The target was the glutaredoxin domain of human thioredoxin reductase 3: RRHLVGLIERSRVVIFSKSYCPHSTRVKELFSSLGVECNVLELDQVDDGARVQEVLSEITNQKTVPNIFVNKVHVGGCDQTFQAYQSGLLQKLLQEDLAYD

The starting binder was a 125-residue nanobody: EVQLVESGGRLVRTGGSLRLSCAASGYTRSGAASGWFRQAPGKEREVVAAILRRVDYTWYADSVKGRFTISRDNAKNTVYLQMNSLKPEDTAVYYCARARLGFLFNPKEDSYDYWGQGTQVTVSS

Structure prediction before any mutation:
Amino acid sequence: RRHLVGLIERSRVVIFSKSYCPHSTRVKELFSSLGVECNVLELDQVDDGARVQEVLSEITNQKTVPNIFVNKVHVGGCDQTFQAYQSGLLQKLLQEDLAYD
Amino acid sequence: EVQLVESGGRLVRTGGSLRLSCAASGYTRSGAASGWFRQAPGKEREVVAAILRRVDYTWYADSVKGRFTISRDNAKNTVYLQMNSLKPEDTAVYYCARARLGFLFNPKEDSYDYWGQGTQVTVSS
């Protein structure tokens, strides 16, 4: 859990994905079209991917992939990410400058 | 370590207004969200409002929309809850909280990392 939260805090965009998931591909294509680099973790290709997905469910109450964070903010899955894009909120989250301490 | 102290809770009459404050102290490297929660006697604690620290985004429970306003003053490291048109149903202990991660939908209580001790709000008929 602590390592997962740290990864999320340090990354502009994190997509927790599975390599075969069409919804995950659609979200990756959205960020690519915006010129945004993403930190993508393919849960089907890592040794403890199932454990990572379980921890994500505990943190976010979302059991599915894709599971998307932008600048420390849980956006949700594919539908929620597109909704945020259509409303302009995703773009605001992407423009957030880094650290308030 | 972050310490949160709520203030401003008191007895008010139905229809009245009240402003709660939550001052934070201690080192904080980052945080994405602040929130207000409340717990009435015999009920589970519920989220009232949340605000992202760096993006102009607020969230309100349906029961308080139009009556409550969450705001922040980052220079004072303080979060506010302005409560208007108070009803007896708003009687509760109000808690402020902060989270390392923010959420756009359905702010999740378990995701908040730091909590204040609470301040009592009582609304009389």

The site centred on a target strand containing Val73, His74 and Val75, flanked by helices. The nanobody's third binding loop, CDR3, paired with the target backbone there through Gly102 and Leu104, while Leu101, Phe103 and Leu104 laid their side chains on the surrounding surface. CDR2 met the target helix bearing Leu89, Lys92, Leu93 and Glu96, and CDR1 touched target Lys72.

Numbering is sequential along each chain, with no antibody scheme, and residues belong to the nanobody unless assigned to the target. All structures and outcomes here were predicted by computation, and none was measured. Each round began from the working design, the best one so far.

## Round 1

Lysine 108 was changed to arginine, asparagine 106 to aspartate, proline 107 to alanine and aspartate 110 to glycine. All told, the variant was predicted to bind no differently, so the starting design stayed. Asp106 gained a hydrogen bond to target His74, and the Gly110 backbone one to target Arg1, but Arg108 lacked lysine's bond to the backbone of target Glu58. Gains and losses may have cancelled.

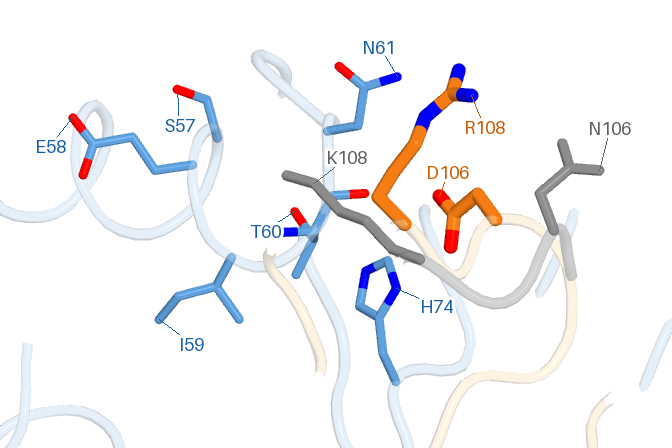
Lysine 108 to arginine and asparagine 106 to aspartate near target Glu58, Asn61 and His74, with old side chains gray, new ones orange and target residues blue. These views use one predicted model apiece and draw its polar contacts as dashes; the description keeps to bonds found in a majority of the models.

## Round 2

With lysine 108 changed to arginine, aspartate 110 to serine and serine 111 to asparagine, the nanobody was expected to bind better, and it became the working design. Arg108 and Asn111 hydrogen-bonded to the target backbone at Glu58 and Ile59, as their predecessors had, and Ser110 only grazed target Arg1. These contacts did not explain the gain.

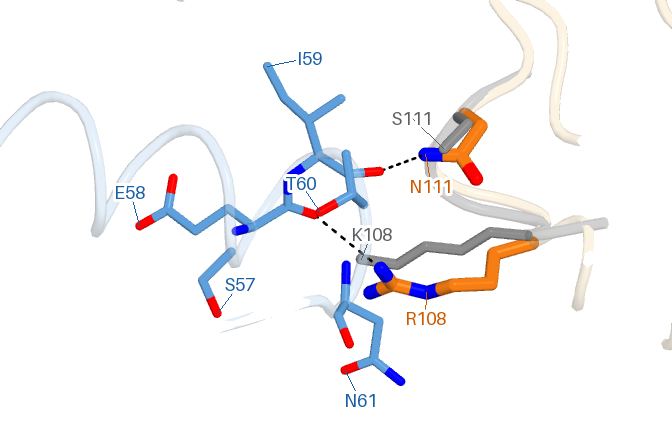
Lysine 108 to arginine and serine 111 to asparagine, beside target Glu58, Ile59 and Asn61.

## Round 3

Changing serine 30 to glutamine, arginine 54 to tyrosine, valine 55 to aspartate and leucine 104 to phenylalanine gave much weaker predicted binding, and the set was dropped. The variant could not be placed reliably on the target. Leu104 had nestled against target Val73, Val75 and Leu89, where a bulkier ring might not fit, but any of the four changes could have contributed.

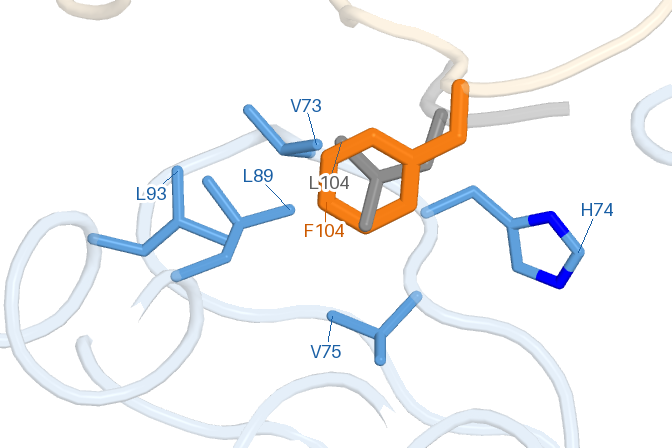
Leucine 104 to phenylalanine, among target Val73, Val75, Leu89 and Leu93.

## Round 4

For the variant changing glycine 31 to leucine, aspartate 56 to proline, phenylalanine 105 to glutamate and tyrosine 112 to phenylalanine, modelled binding was slightly better. All four were carried forward. Leu31 brushed target Lys72, Glu105 gave up phenylalanine's contact with target Gln80, and the other two made no lasting contact. The benefit may have been indirect, perhaps through loop shape.

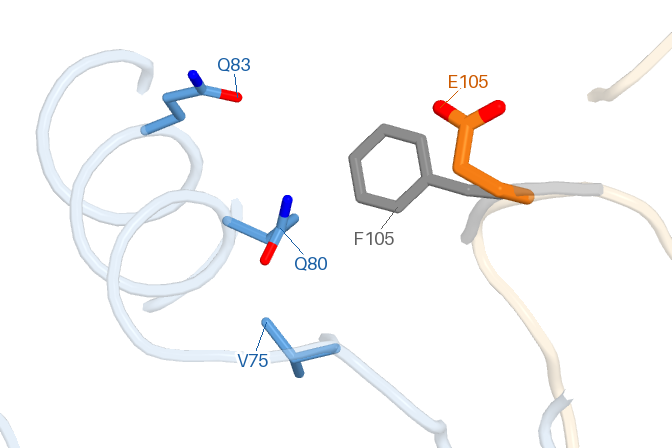
Phenylalanine 105 to glutamate, near target Val75, Gln80 and Gln83.

## Round 5

Alanine 33 was changed to glycine, glutamate 105 back to phenylalanine and asparagine 106 to aspartate. Altogether, the variant was predicted to bind more weakly and was set aside. Phe105 regained target Gln80, but Val55, Arg100 and Phe103 lost their packing against target Lys92, Glu9 and Ile59, respectively. Restoring one contact had coincided with loosening others across the site.

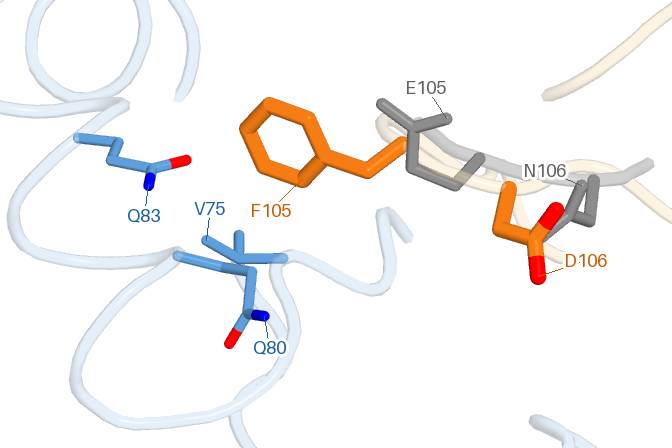
Glutamate 105 to phenylalanine and asparagine 106 to aspartate, with target Val75, Gln80 and Gln83.

## Round 6

With valine 55 changed to glutamate, the nanobody was expected to bind about equally well, and valine stayed. Glu55 still lay against target Lys92 but lost target Leu93. No salt bridge appeared with that lysine: neighbouring opposite charges do not necessarily pair.

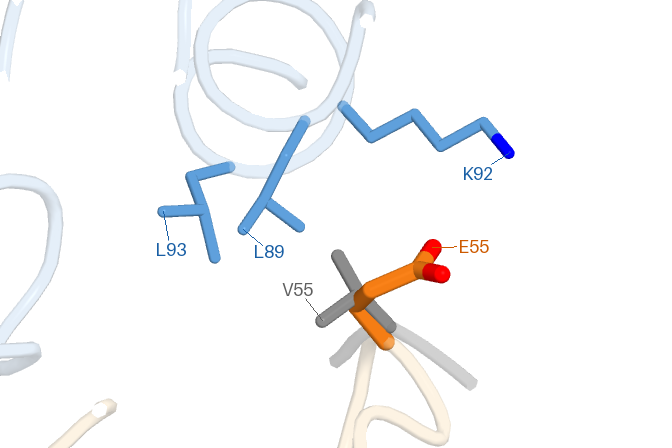
Valine 55 to glutamate, beside target Leu89, Lys92 and Leu93.

## Round 7

The valine 55 to alanine variant probably bound about equally, by the prediction, and was not kept. The shorter side chain gave up valine's packing and only skimmed target Leu89 and Leu93. Either that packing mattered little, or new contacts from Arg29 and Arg53 to target Asp101 compensated.

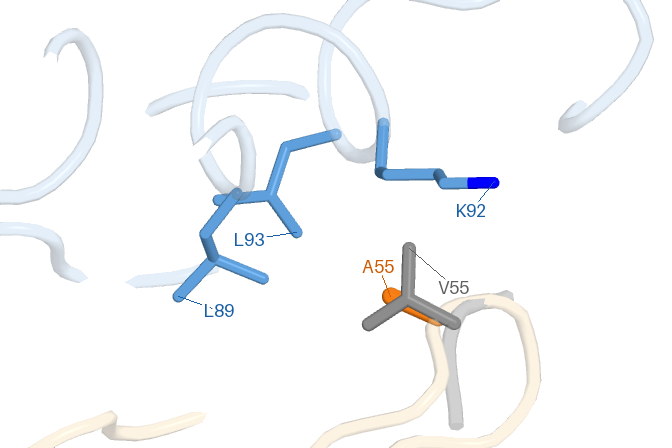
Valine 55 to alanine, beside target Leu89, Lys92 and Leu93.

## Round 8

For the glycine 102 to serine variant, computed binding was far worse, so glycine remained. Ser102 kept the backbone hydrogen bonds to target Lys72 and His74. However, Leu104 lost its backbone bond to target His74, and Leu52 and Tyr57 came away from target Val73 and Leu89. Glycine has no side chain and adopts backbone angles that other residues resist, so even serine may have disturbed how the nanobody sat.

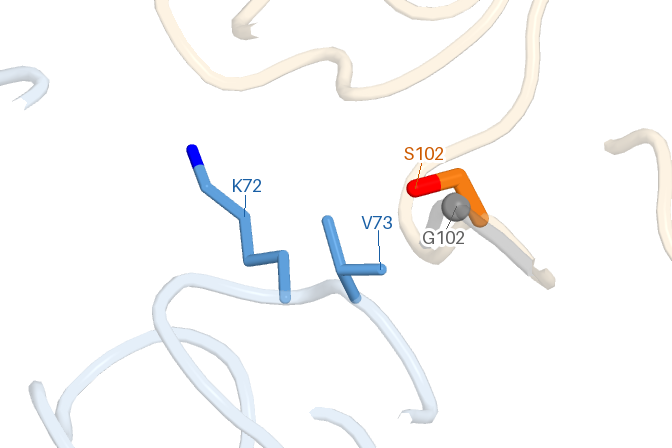
Glycine 102 to serine, against target Lys72 and Val73.

## Round 9

Serine 30 was changed to glycine, alanine 32 to proline, alanine 33 to methionine and asparagine 111 to glutamine. On balance, predicted binding was no different, and the working design stood. Pro32 rested more fully on target Lys72, while Gly30 lost the backbone hydrogen bond to it. Gln111 preserved the bond to target Ile59, and Met33 found no steady partner.

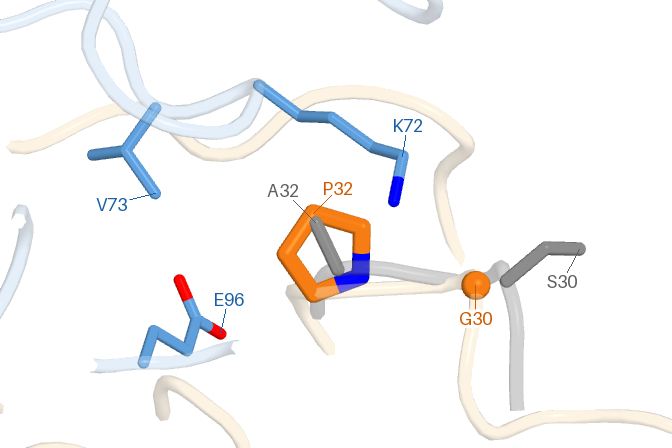
Alanine 32 to proline and serine 30 to glycine, near target Lys72, Val73 and Glu96.

## Round 10

Once alanine 33 was changed to tyrosine, the nanobody was expected to bind slightly better, and the change joined the working design. Neither residue touched the target consistently, although Arg29 gained a hydrogen bond to the backbone of target Tyr100. The large ring may have supported the binding loops from within the nanobody.

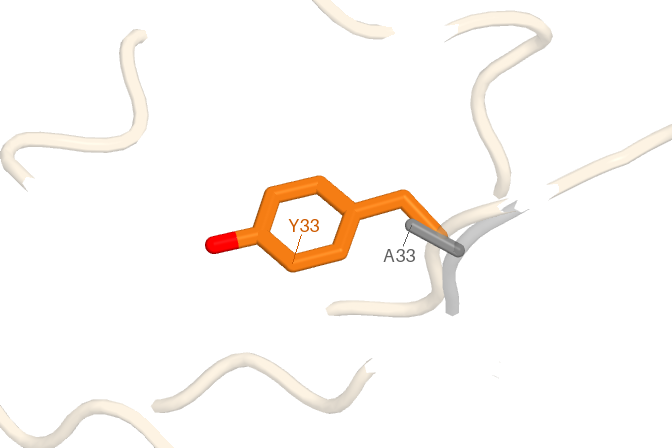
Alanine 33 to tyrosine, with no target residue near enough to draw.

## Round 11

The arginine 108 to asparagine variant was modelled as binding about equally, and arginine stayed. The shorter Asn108 no longer reached the backbone of target Glu58. That hydrogen bond therefore seemed dispensable, though contacts also shifted around the target's C-terminal tail.

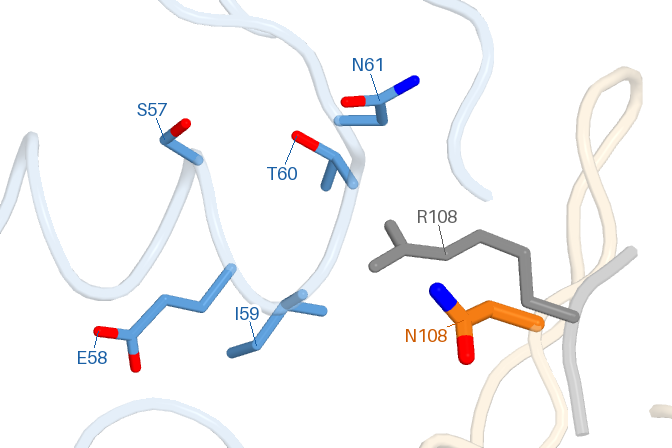
Arginine 108 to asparagine, near target Glu58 and Asn61.

## Round 12

For the glycine 102 to tyrosine variant, the predicted interface was far worse, and the change was rejected. Glycine had paired with the backbone of target Lys72 and His74, whereas tyrosine yielded no dependable bound arrangement. Together with the serine result, this suggested that such a close backbone approach left little room for a side chain.

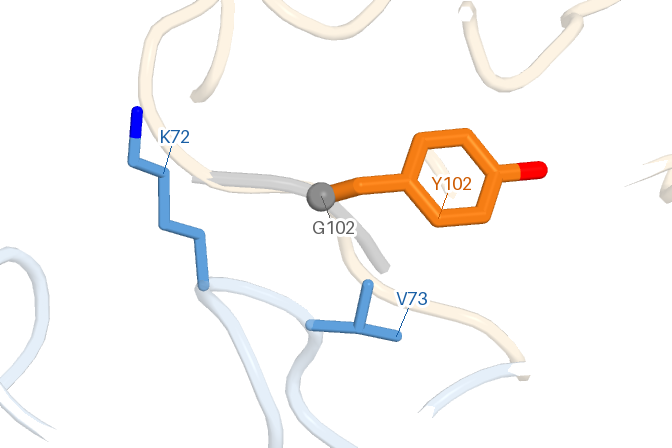
Glycine 102 to tyrosine, at target Lys72 and Val73.

## Round 13

Arginine 29 was changed to asparagine. Overall, the variant was computed to bind no differently and was not adopted. Asn29 retained the hydrogen bond to the backbone of target Tyr100 and leaned on that residue instead of target Asp101. A long, positive side chain appeared unnecessary here.

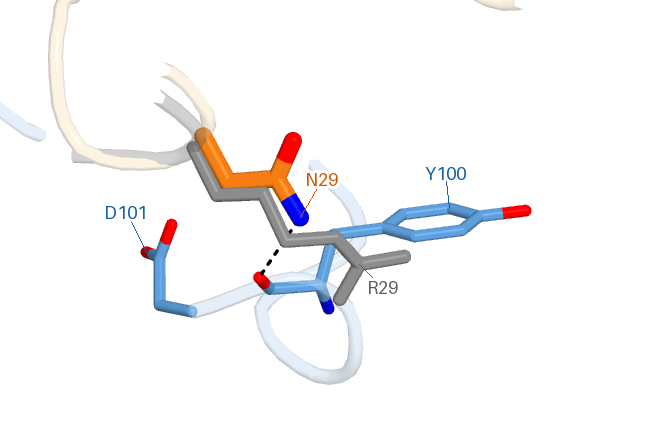
Arginine 29 to asparagine, beside target Tyr100 and Asp101.

## Round 14

With alanine 32 changed to tyrosine, tyrosine 57 to isoleucine, arginine 100 to tyrosine and asparagine 111 to valine, the nanobody was expected to bind far worse. None was kept. Tyr32 added a hydrogen bond to target Glu96, and Ile57 reached target Leu93. Against this, nanobody position 100 lost its salt bridge to target Glu9 and its packing on target Val5, while the nonpolar Val111 could not hydrogen-bond to target Ile59. These losses plausibly outweighed the additions, though no single change was isolated.

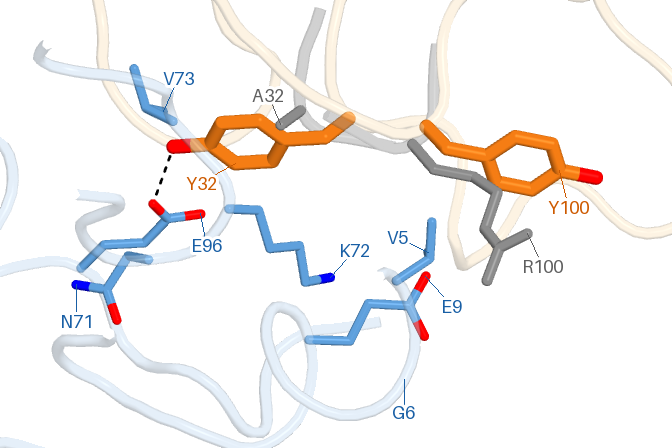
Alanine 32 to tyrosine and arginine 100 to tyrosine, with target Val5, Glu9, Lys72 and Glu96.

## Round 15

Changing serine 30 to glycine, alanine 32 to proline, tyrosine 33 to glutamine and asparagine 106 to aspartate weakened predicted binding, so the working design held. Gly30 and Pro32 maintained the contacts with target Lys72, and both had appeared in the neutral round 9. Suspicion thus fell on losing Tyr33 or adding Asp106, but neither position had a steady target contact to explain it.

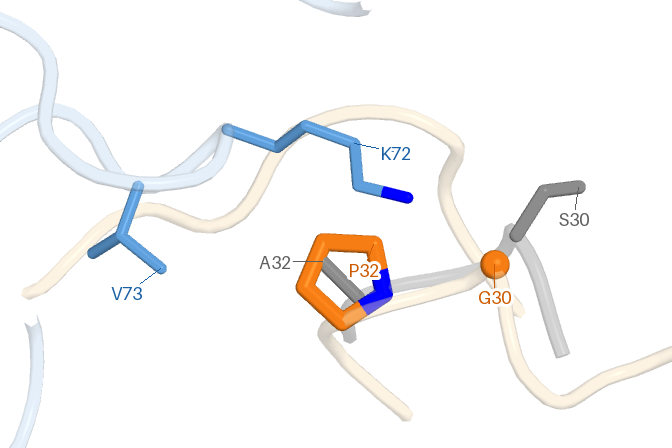
Alanine 32 to proline and serine 30 to glycine, beside target Lys72 and Val73.

## Round 16

For the variant changing serine 30 to tyrosine, arginine 100 to serine and leucine 101 to tyrosine, modelled binding was far worse, and the set was discarded. Tyr30 gained contacts with the target's tail, and Tyr101 hydrogen-bonded to target Glu9. Yet the salt bridge to that glutamate vanished, and neither Ser100 nor Tyr101 covered target Val5. As in round 14, a large decline accompanied the removal of Arg100, again among other changes.

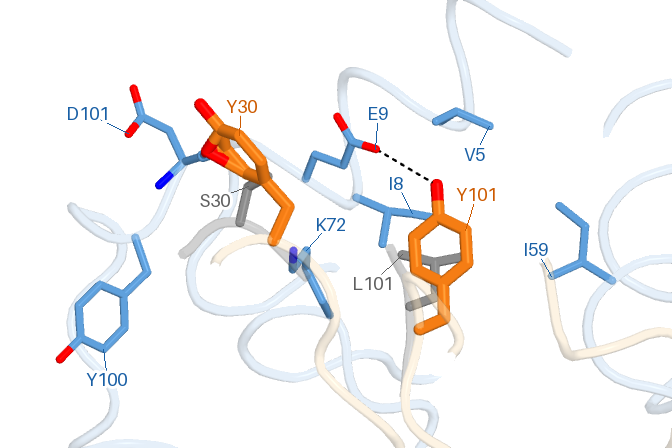
Leucine 101 to tyrosine and serine 30 to tyrosine, with target Val5, Ile8, Glu9, Lys72 and Tyr100.

## Round 17

Arginine 54 was changed to lysine. All told, predicted binding was about the same, and arginine remained. Arg54 had formed a salt bridge and a hydrogen bond with target Glu96, whereas Lys54 simply rested against target Asp97. New contacts elsewhere with target Tyr100 may have made up the difference.

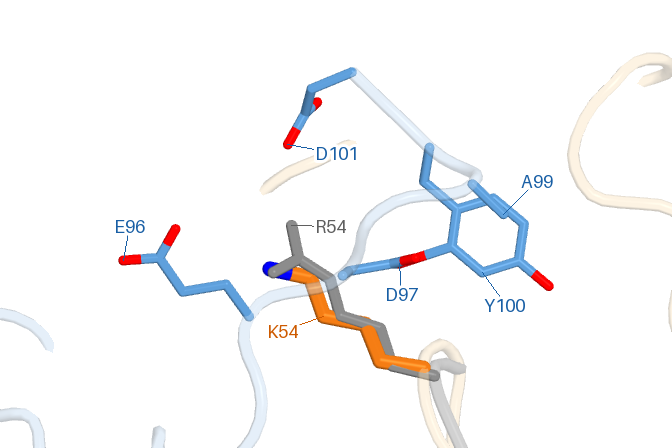
Arginine 54 to lysine, near target Glu96, Asp97 and Tyr100.

## Round 18

With arginine 108 changed back to lysine, the nanobody was expected to bind equally well, so arginine was retained. Lys108 kept the bond to the backbone of target Glu58 and added packing and a hydrogen bond with target Asn61. Extra contacts here seemed to matter as little as the lost one in round 11.

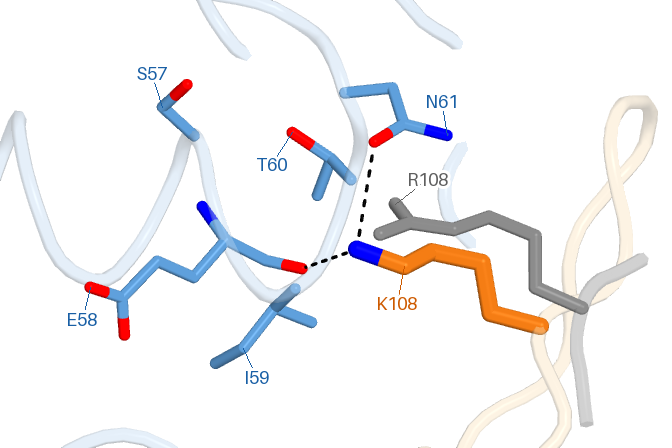
Arginine 108 to lysine, beside target Glu58 and Asn61.

## The resulting design

The best design overall came from round 10: EVQLVESGGRLVRTGGSLRLSCAASGYTRSLAYSGWFRQAPGKEREVVAAILRRVPYTWYADSVKGRFTISRDNAKNTVYLQMNSLKPEDTAVYYCARARLGFLENPRESNFDYWGQGTQVTVSS

It combined the changes of rounds 2, 4 and 10 and was predicted to bind far better than the starting nanobody.

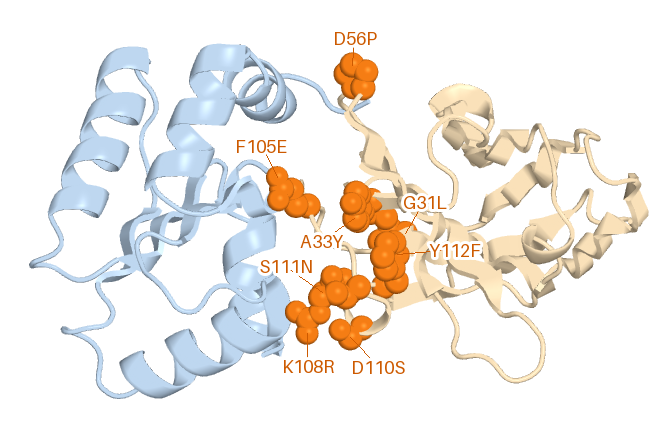
The whole final complex, with the target pale blue, the nanobody pale orange and side chains that differ from the start as orange spheres.

## What this target wanted

The predictions favored a CDR3 lying close against the target strand, with glycine at 102 bonding to the backbone of target Lys72 and His74. Hydrophobic side chains flanked it: Leu101 on target Val5 and Ile8, Phe103 on target Ile59, Thr60 and His74, and Leu104 on target Val73, Val75 and Leu89. Arg100 supplied a positive partner for target Glu9. Of these five positions, only 102 was tested alone, and 103 was never varied.

Around this core, positions 29, 54, 55 and 108 tolerated the single changes tried, and polar side chains at 111 kept a bond to the backbone of target Ile59. The predicted gains came from outside the core, including a slight one from tyrosine at 33, and added contacts were a poor guide to them. Above all, the predictions favored avoiding a side chain at 102 and, less certainly, avoiding aromatic replacements for Leu101 and Leu104 or the loss of Arg100.